# Substitutions in an antibody Fv against GroES

The target is the co-chaperonin GroES from Rhodothermus marinus.

Target sequence: MAKVKIKPLSDRVVIKPEPPEEKTESGLYIPDTAKEKPQRGTVIAVGPGRVENGTKIEMSVKEGDKVLYGKYAGTEITIDGEEYLIMRETDILGIIEEEK

Starting Fv, numbered sequentially along each chain: VH: QVQLVESGGGVVRPGRSLRLSCAASGFTFNKYSMNWVRQAPGKGLEWVAYINHNGSVKYYRDSVKGRFTISRDDSKNTLYLQMNSLRTEDTAVYYCARFSARPGRRGVFTSVFDVWGLGTTVTVSS VL: DIVMTQSPLSLSVTPGEPASISCRSSQSLLDDGSDNFLDWYLQKPGHSPQLLIYLASKRESGVPDRFSGSGSGTEYTLKISRVEAEDVGVYYCMQSLENPLTFGQGTKLEIK

Predicted starting complex, target first:
Amino acid sequence: MAKVKIKPLSDRVVIKPEPPEEKTESGLYIPDTAKEKPQRGTVIAVGPGRVENGTKIEMSVKEGDKVLYGKYAGTEITIDGEEYLIMRETDILGIIEEEK
Amino acid sequence: QVQLVESGGGVVRPGRSLRLSCAASGFTFNKYSMNWVRQAPGKGLEWVAYINHNGSVKYYRDSVKGRFTISRDDSKNTLYLQMNSLRTEDTAVYYCARFSARPGRRGVFTSVFDVWGLGTTVTVSS
Amino acid sequence: DIVMTQSPLSLSVTPGEPASISCRSSQSLLDDGSDNFLDWYLQKPGHSPQLLIYLASKRESGVPDRFSGSGSGTEYTLKISRVEAEDVGVYYCMQSLENPLTFGQGTKLEIK
Repeated sequence: MAKVKIKPLSDRVVIKPEPPEEKTESGLYIPDTAKEKPQRGTVIAVGPGRVENGTKIEMSVKEGDKVLYGKYAGTEITIDGEEYLIMRETDILGIIEEEK
Repeated sequence: QVQLVESGGGVVRPGRSLRLSCAASGFTFNKYSMNWVRQAPGKGLEWVAYINHNGSVKYYRDSVKGRFTISRDDSKNTLYLQMNSLRTEDTAVYYCARFSARPGRRGVFTSVFDVWGLGTTVTVSS
Repeated sequence: DIVMTQSPLSLSVTPGEPASISCRSSQSLLDDGSDNFLDWYLQKPGHSPQLLIYLASKRESGVPDRFSGSGSGTEYTLKISRVEAEDVGVYYCMQSLENPLTFGQGTKLEIK
């Protein structure tokens, strides 16, 4: 079957990671300190939000957002050879907004 | 280099059997669902069978159900199609094709045929 | 089974001119108002098929931007803005919504 749907539960999100860059276009090596930087990714799916003390806590991210997240955040999932991450919203450090 | 190479085609009479193989290389075979797609001479493409990444789910087009069996051996990186009780209408080039996921909206994913083999020819004639 | 119907079945195009291929499905390929499960493949002469477009409008990596897909529901279109000699072959639409996966009959594109 060609279609698969992943519904994140609670405050979870599905992220497509951006590939890490180990070299610049000029061939310069990326130092080890650059490898410790937060990771970037794109939000693919967003859960409904968690409930605390009977109150629904709305999600702060939405599908399509570019986000920063911690290097070791989330659980990896594979769908027909492609890698994604599932993490809690609290593992997301921020939304990348481009000014124009 | 990602590659799929089919083999096992030939010329056989109706009612006989053939086993097709598809050797995969350049990727982690057991992470992908696989398919067979065929093309009769001068005709269009026709999906034949599907097998998921671990072999637990299989689907067939109606015209081959009960006669064809798709299988995989992940230790050999090989996809198989056992074709029994062959008919003249099974005459075609058989491609193995890899499914790979692409994201849609709202947590939906589609799988596309991103890698195809070169095909192997099966001719069923009296 | 979802029947996929292509038109035209054949076309001849002068190099540099646009081409348009239509695909109609016997039922909607729109999934819960989200995605249209329609893919386009090209089979060049003597070759196996290759993916061009998925989910009606998304271009596969490495496919030239002169190829574009559009449509929703039961009607879809593949457009080539400026046909090149390498675009010769048979174009197939395919529905990916449900089993059995089904292809259109193919549209043969030739250069005048």

Every structure and outcome here is a computed prediction, not a measurement.

## Round 1: heavy K31->N + light F37->Y

What happens with a neutral amide in CDR-H1 and an added hydroxyl in CDR-L1?

Prediction: The variant is far inferior by the score, so the starting design remains the parent sequence. In the parent, heavy K31 touches target T78 and forms a salt bridge with target E83, while light F37 rests against target K3. Losing the charge may hurt, but the variant cannot be placed reliably and neither substitution is isolated.

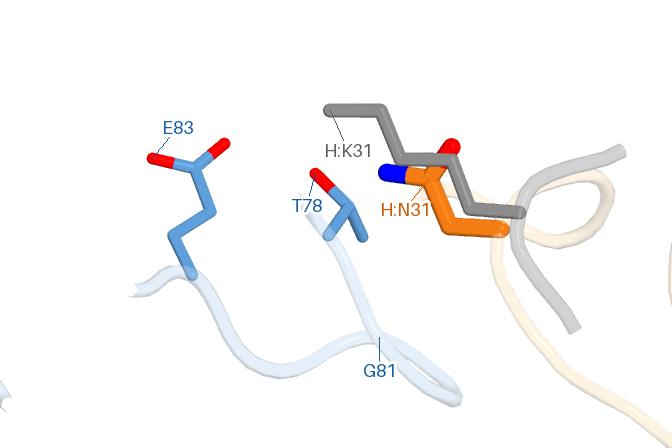
Heavy K31->N with target T78, G81 and E83, showing the old side chain in gray, the new in orange and target residues in blue. Throughout, dashed lines are the polar contacts of just the one model drawn; the description keeps to bonds found in a majority of the models.

## Round 2: heavy Y32->D + heavy S111->R

How do new charges in CDR-H1 and CDR-H3 fare?

Prediction: The modelled interaction gets much weaker, with no dependable pose. In the parent, heavy Y32 lies against target D80 and G81, and heavy S111 hydrogen-bonds to that same aspartate. An acid at heavy 32 could repel it, and arginine may be too large for the serine's place.

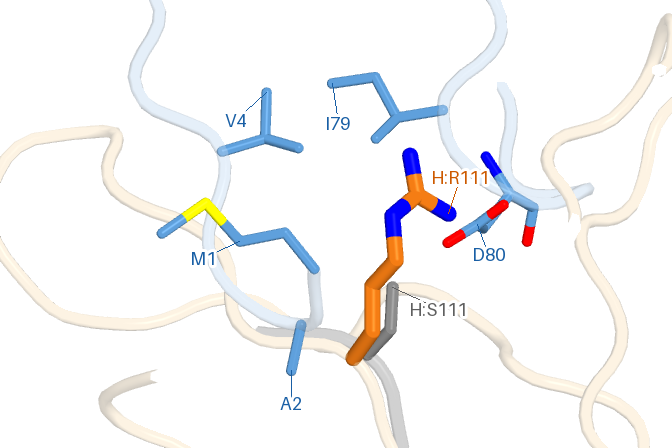
Heavy S111->R, laid onto the parent's pose, with target M1, A2, V4, I79 and D80.

## Round 3: heavy K31->R + heavy S111->D

What if heavy 111 turns acidic while heavy 31 stays basic?

Prediction: This pair is inferior by the score. Heavy R31 keeps the salt bridge to target E83 but leaves target T78. Heavy D111 replaces the hydrogen bond to target D80 with a close approach of negative charges, a plausible cause of the decline.

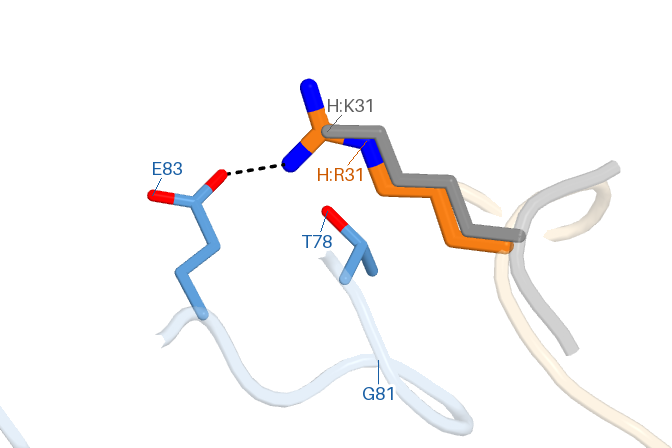
Heavy K31->R with target T78, G81 and E83.

## Round 4: light S96->M

Does a longer, nonpolar side chain in CDR-L3 matter?

Prediction: The score is about level, and the parent sequence stays. Serine grazes target A2 and K3, and methionine only brushes target M1 and A2. Heavy S111 loses its backbone hydrogen bond and packing with target A2, at no evident cost.

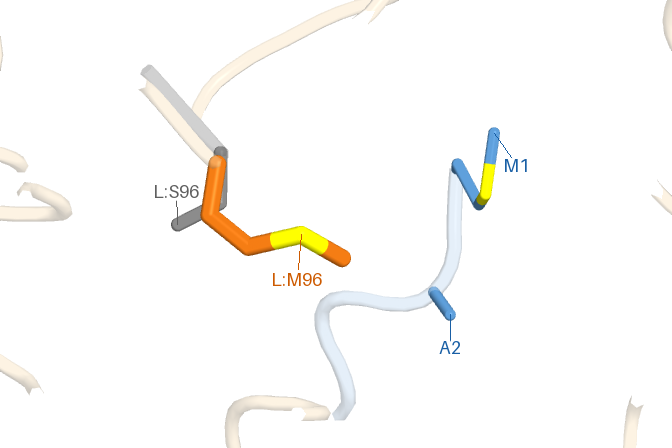
Light S96->M with target M1 and A2.

## Round 5: heavy Y50->L + heavy A101->Q

What follows from leucine in CDR-H2 and glutamine in CDR-H3?

Prediction: The modelled interaction becomes far weaker, and no trustworthy pose emerges. The parent's heavy Y50 hardly reaches target M1, whereas heavy A101 fits against target I79 and E82 and shares a backbone hydrogen bond with target D80. Glutamine may crowd this spot, though the leucine could also contribute.

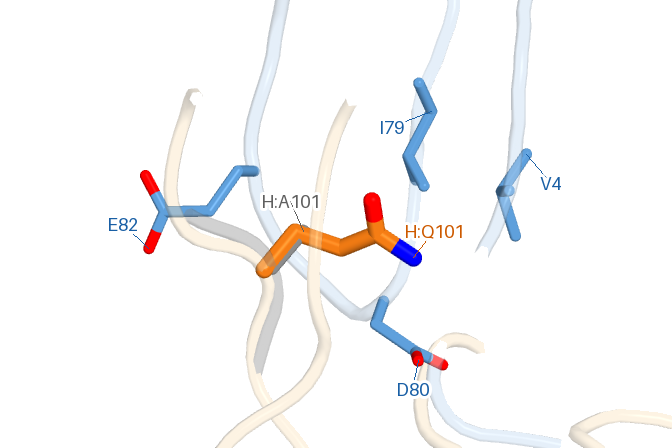
Heavy A101->Q, laid onto the parent's pose, with target V4, I79, D80 and E82.

## Round 6: heavy A101->S

How does serine alone do at that CDR-H3 position?

Prediction: It is superior by the score and enters the parent sequence. Heavy S101 retains alanine's contacts and adds hydrogen bonds to target Y84 and the backbone of target I79. Its hydroxyl appears to reach polar partners without crowding them. Heavy Y50 also settles against target M1.

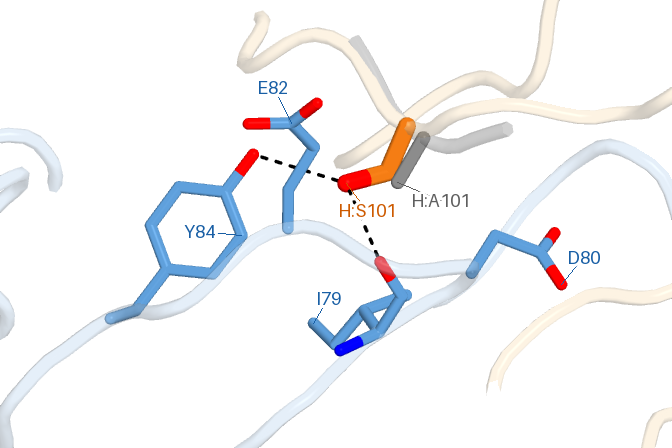
Heavy A101->S with target I79, D80, E82 and Y84.

## Round 7: heavy Y32->F + light N99->D

What if CDR-H1 loses a hydroxyl and CDR-L3 gains an acid?

Prediction: The modelled interaction is essentially unchanged, and neither substitution is kept. Heavy F32 still covers target D80 and G81, suggesting that the ring supplies this contact. Light D99 touches target M1 as asparagine does.

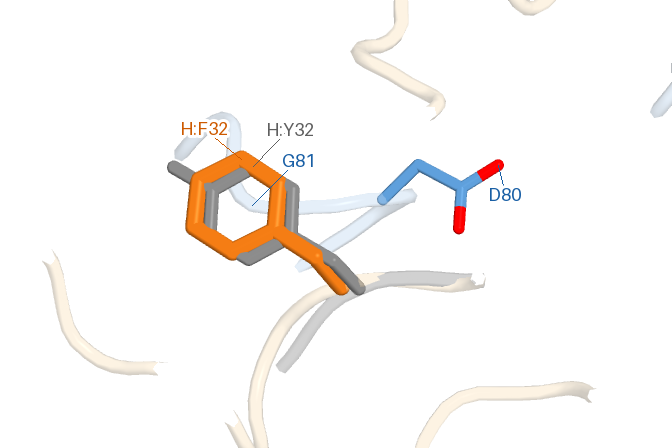
Heavy Y32->F with target D80 and G81.

## Round 8: heavy S101->G + heavy T110->S

What comes of trimming these CDR-H3 side chains?

Prediction: The modelled interaction gets weaker. Heavy G101 keeps only the backbone hydrogen bond with target D80, giving up contacts with target I79, E82 and Y84. Heavy 110 merely skims target A2 before and after, so glycine is the likelier cause.

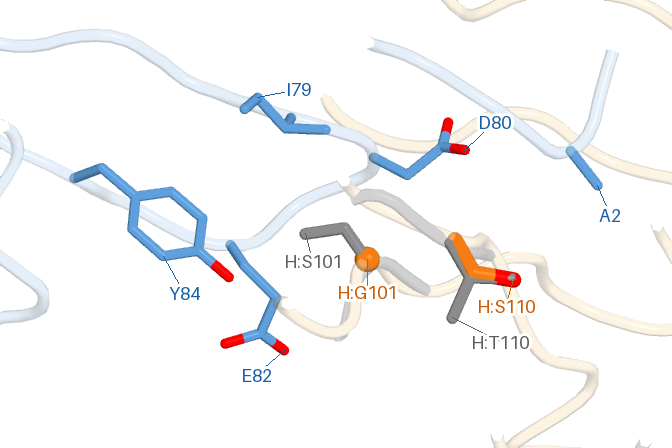
Heavy S101->G + heavy T110->S with target A2, I79, D80, E82 and Y84.

## Round 9: light G33->D + light N99->S

How do an acid in CDR-L1 and a serine in CDR-L3 compare?

Prediction: The pair is superior by the score, and both are carried forward. The contacts do not explain why. Light 33 has no lasting target contact in either form, light 99 still touches target M1, and heavy S101 loses its hydrogen bond to the backbone of target I79.

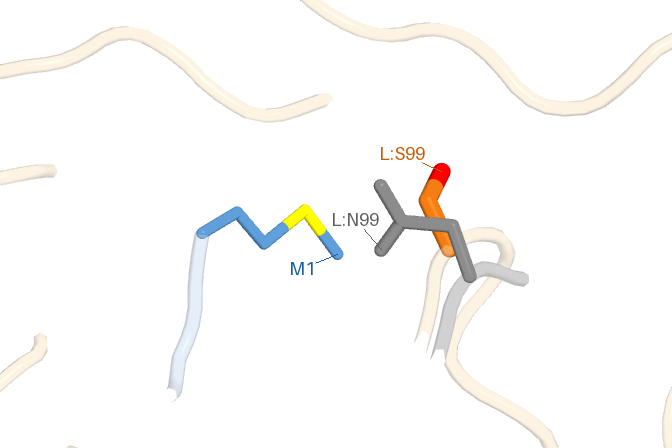
Light N99->S with target M1.

## Round 10: light F37->W

What does a larger aromatic ring do in CDR-L1?

Prediction: The score hardly moves, so phenylalanine stays. Light W37 reaches target A2 as well as K3, and light D33 gains a salt bridge to target K5. Packing is lost between heavy S111 and target A2, and between light D31 and target K3, perhaps offsetting the gains.

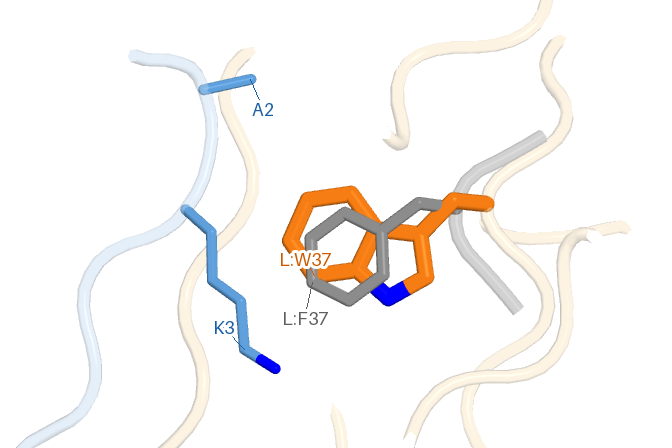
Light F37->W with target A2 and K3.

## Round 11: heavy V108->I

Does an extra carbon here in CDR-H3 make a difference?

Prediction: The modelled interaction is about as strong as before, and the parent sequence stands. Both residues lean on target K5, and the added bulk finds no new partner.

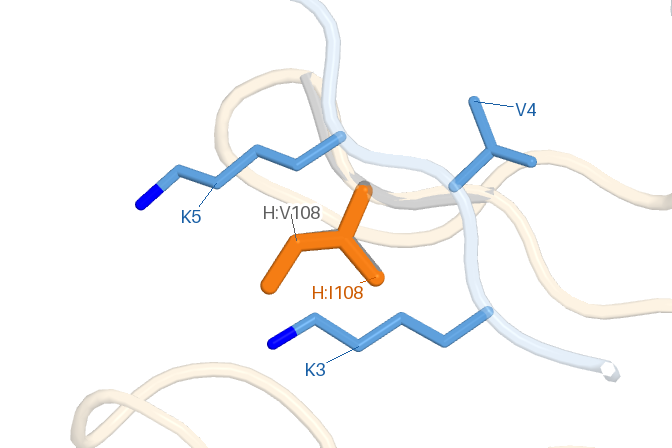
Heavy V108->I with target K3, V4 and K5.

## Round 12: heavy S111->M + light F37->L

What about methionine in CDR-H3 with leucine in CDR-L1?

Prediction: The result is inferior by the score. Heavy M111 spreads across target A2, V4, I79 and D80 but lacks serine's hydrogen bond to the aspartate. Light L37 nearly loses touch with target K3. Either loss could outweigh the added packing.

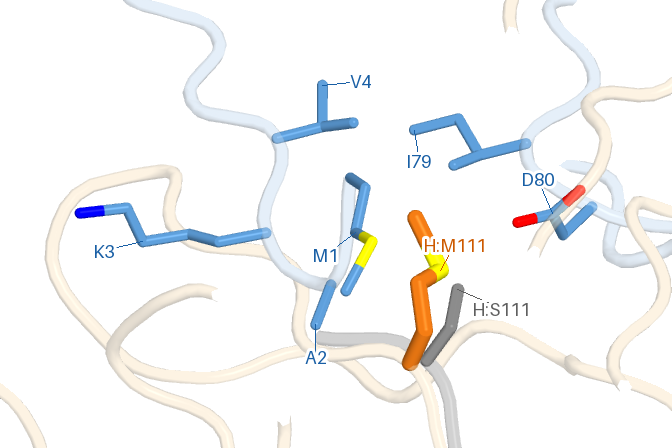
Heavy S111->M with target M1, A2, K3, V4, I79 and D80.

## Round 13: heavy Y32->Q + heavy F109->N

What happens when amides replace rings in CDR-H1 and CDR-H3?

Prediction: The variant is far inferior by the score, and its placement is uncertain. In the parent, heavy F109 sits among target V4, I6, I44, I79 and Y84, a hydrophobic patch that probably suits asparagine poorly. Removing the heavy Y32 ring from target D80 and G81 may add to the cost.

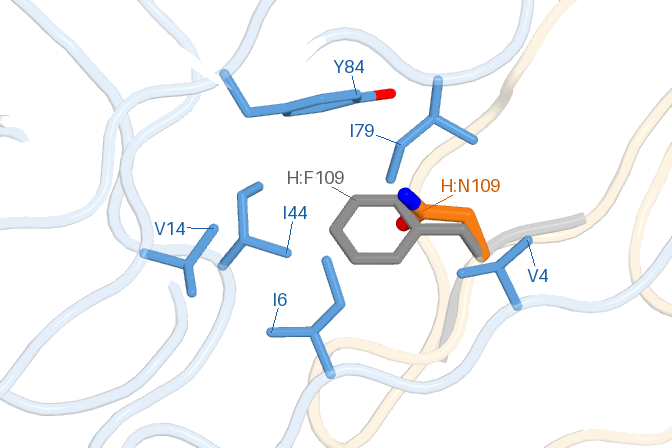
Heavy F109->N, laid onto the parent's pose, with target V4, I6, V14, I44, I79 and Y84.

## Round 14: heavy F109->I + light L101->F

How do different nonpolar shapes in CDR-H3 and CDR-L3 fare?

Prediction: The modelled interaction gets stronger, and both substitutions join the parent sequence. Heavy I109 keeps the backbone hydrogen bond with target V4, while its packing narrows to target I6, I79 and Y84. Light 101 shifts its contact from target M1 to A2.

Heavy Y50, S101 and G107 gain hydrogen bonds to the target backbone at M1, I79 and I44, respectively, although heavy S100 and S101 let go of target E82 and heavy W47 leaves target M1. The loops may seat better, but neither substitution can be credited alone.

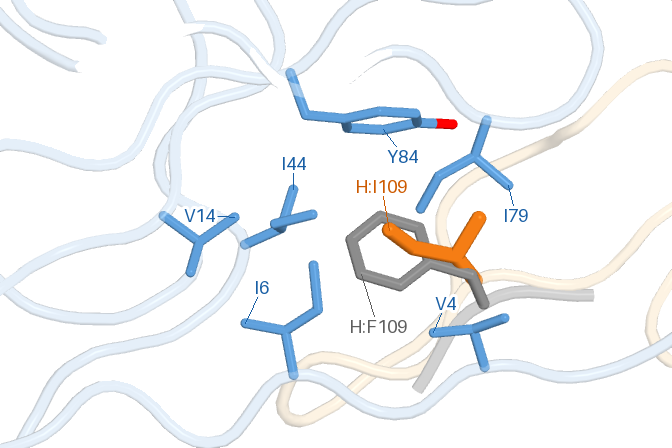
Heavy F109->I with target V4, I6, V14, I44, I79 and Y84.

## Round 15: heavy K31->R + heavy R106->P

What results from arginine in CDR-H1 and proline in CDR-H3?

Prediction: The modelled interaction gets much weaker. Heavy R31 holds on to target T78 and G81 but loses the salt bridge to target E83. Heavy P106 removes a like charge near target K5, yet trades a backbone hydrogen bond to target E63 for packing. Proline has no backbone NH and may distort the loop, consistent with heavy F99 and P103 leaving target A2 and I44.

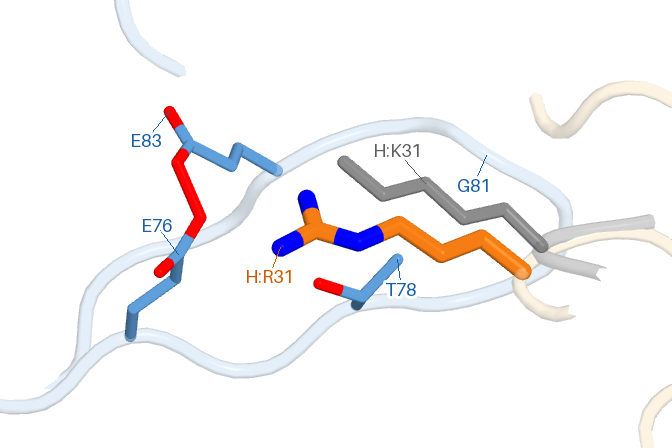
Heavy K31->R with target E76, T78, G81 and E83.

## The resulting design

The best design comes from round 14 and carries heavy A101->S + heavy F109->I + light G33->D + light N99->S + light L101->F. It is far superior to the start by the score, with a confidently predicted interface.

Final sequence: VH: QVQLVESGGGVVRPGRSLRLSCAASGFTFNKYSMNWVRQAPGKGLEWVAYINHNGSVKYYRDSVKGRFTISRDDSKNTLYLQMNSLRTEDTAVYYCARFSSRPGRRGVITSVFDVWGLGTTVTVSS VL: DIVMTQSPLSLSVTPGEPASISCRSSQSLLDDDSDNFLDWYLQKPGHSPQLLIYLASKRESGVPDRFSGSGSGTEYTLKISRVEAEDVGVYYCMQSLESPFTFGQGTKLEIK

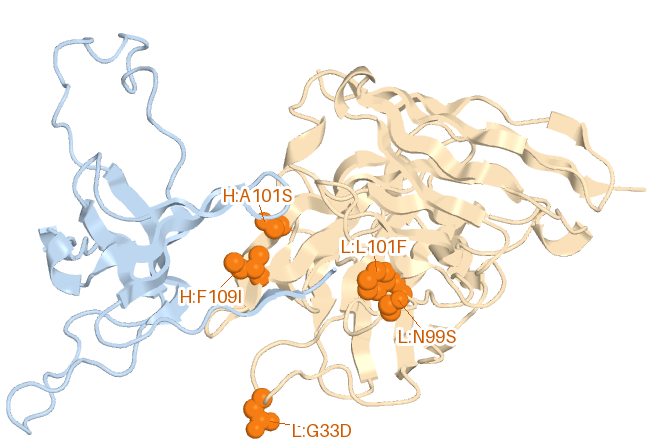
The final complex, with the target in pale blue, the binder in pale orange and side chains that differ from the start as orange spheres.

## What does this target want from a binder?

The predictions favor a CDR-H3 whose backbone pairs with target A2, V4, I6 and D80 through heavy 111, 109, 107 and 101. They favor a hydrophobic side chain at heavy 109, facing target I6, I79 and Y84, and small hydroxyls at heavy 101 and 111. Only serine at heavy 101 shows a gain in isolation.

Around this core, the preferred models keep heavy K31 paired with target E83, heavy S33 bonded to target D80, rings at heavy 32 and light 37, and light D31 and D32 opposite target K3 and K5.

The warnings all come from paired substitutions and are therefore tentative: avoid bulk or charge at heavy 111, glutamine or glycine at heavy 101, a polar residue at heavy 109 and proline at heavy 106.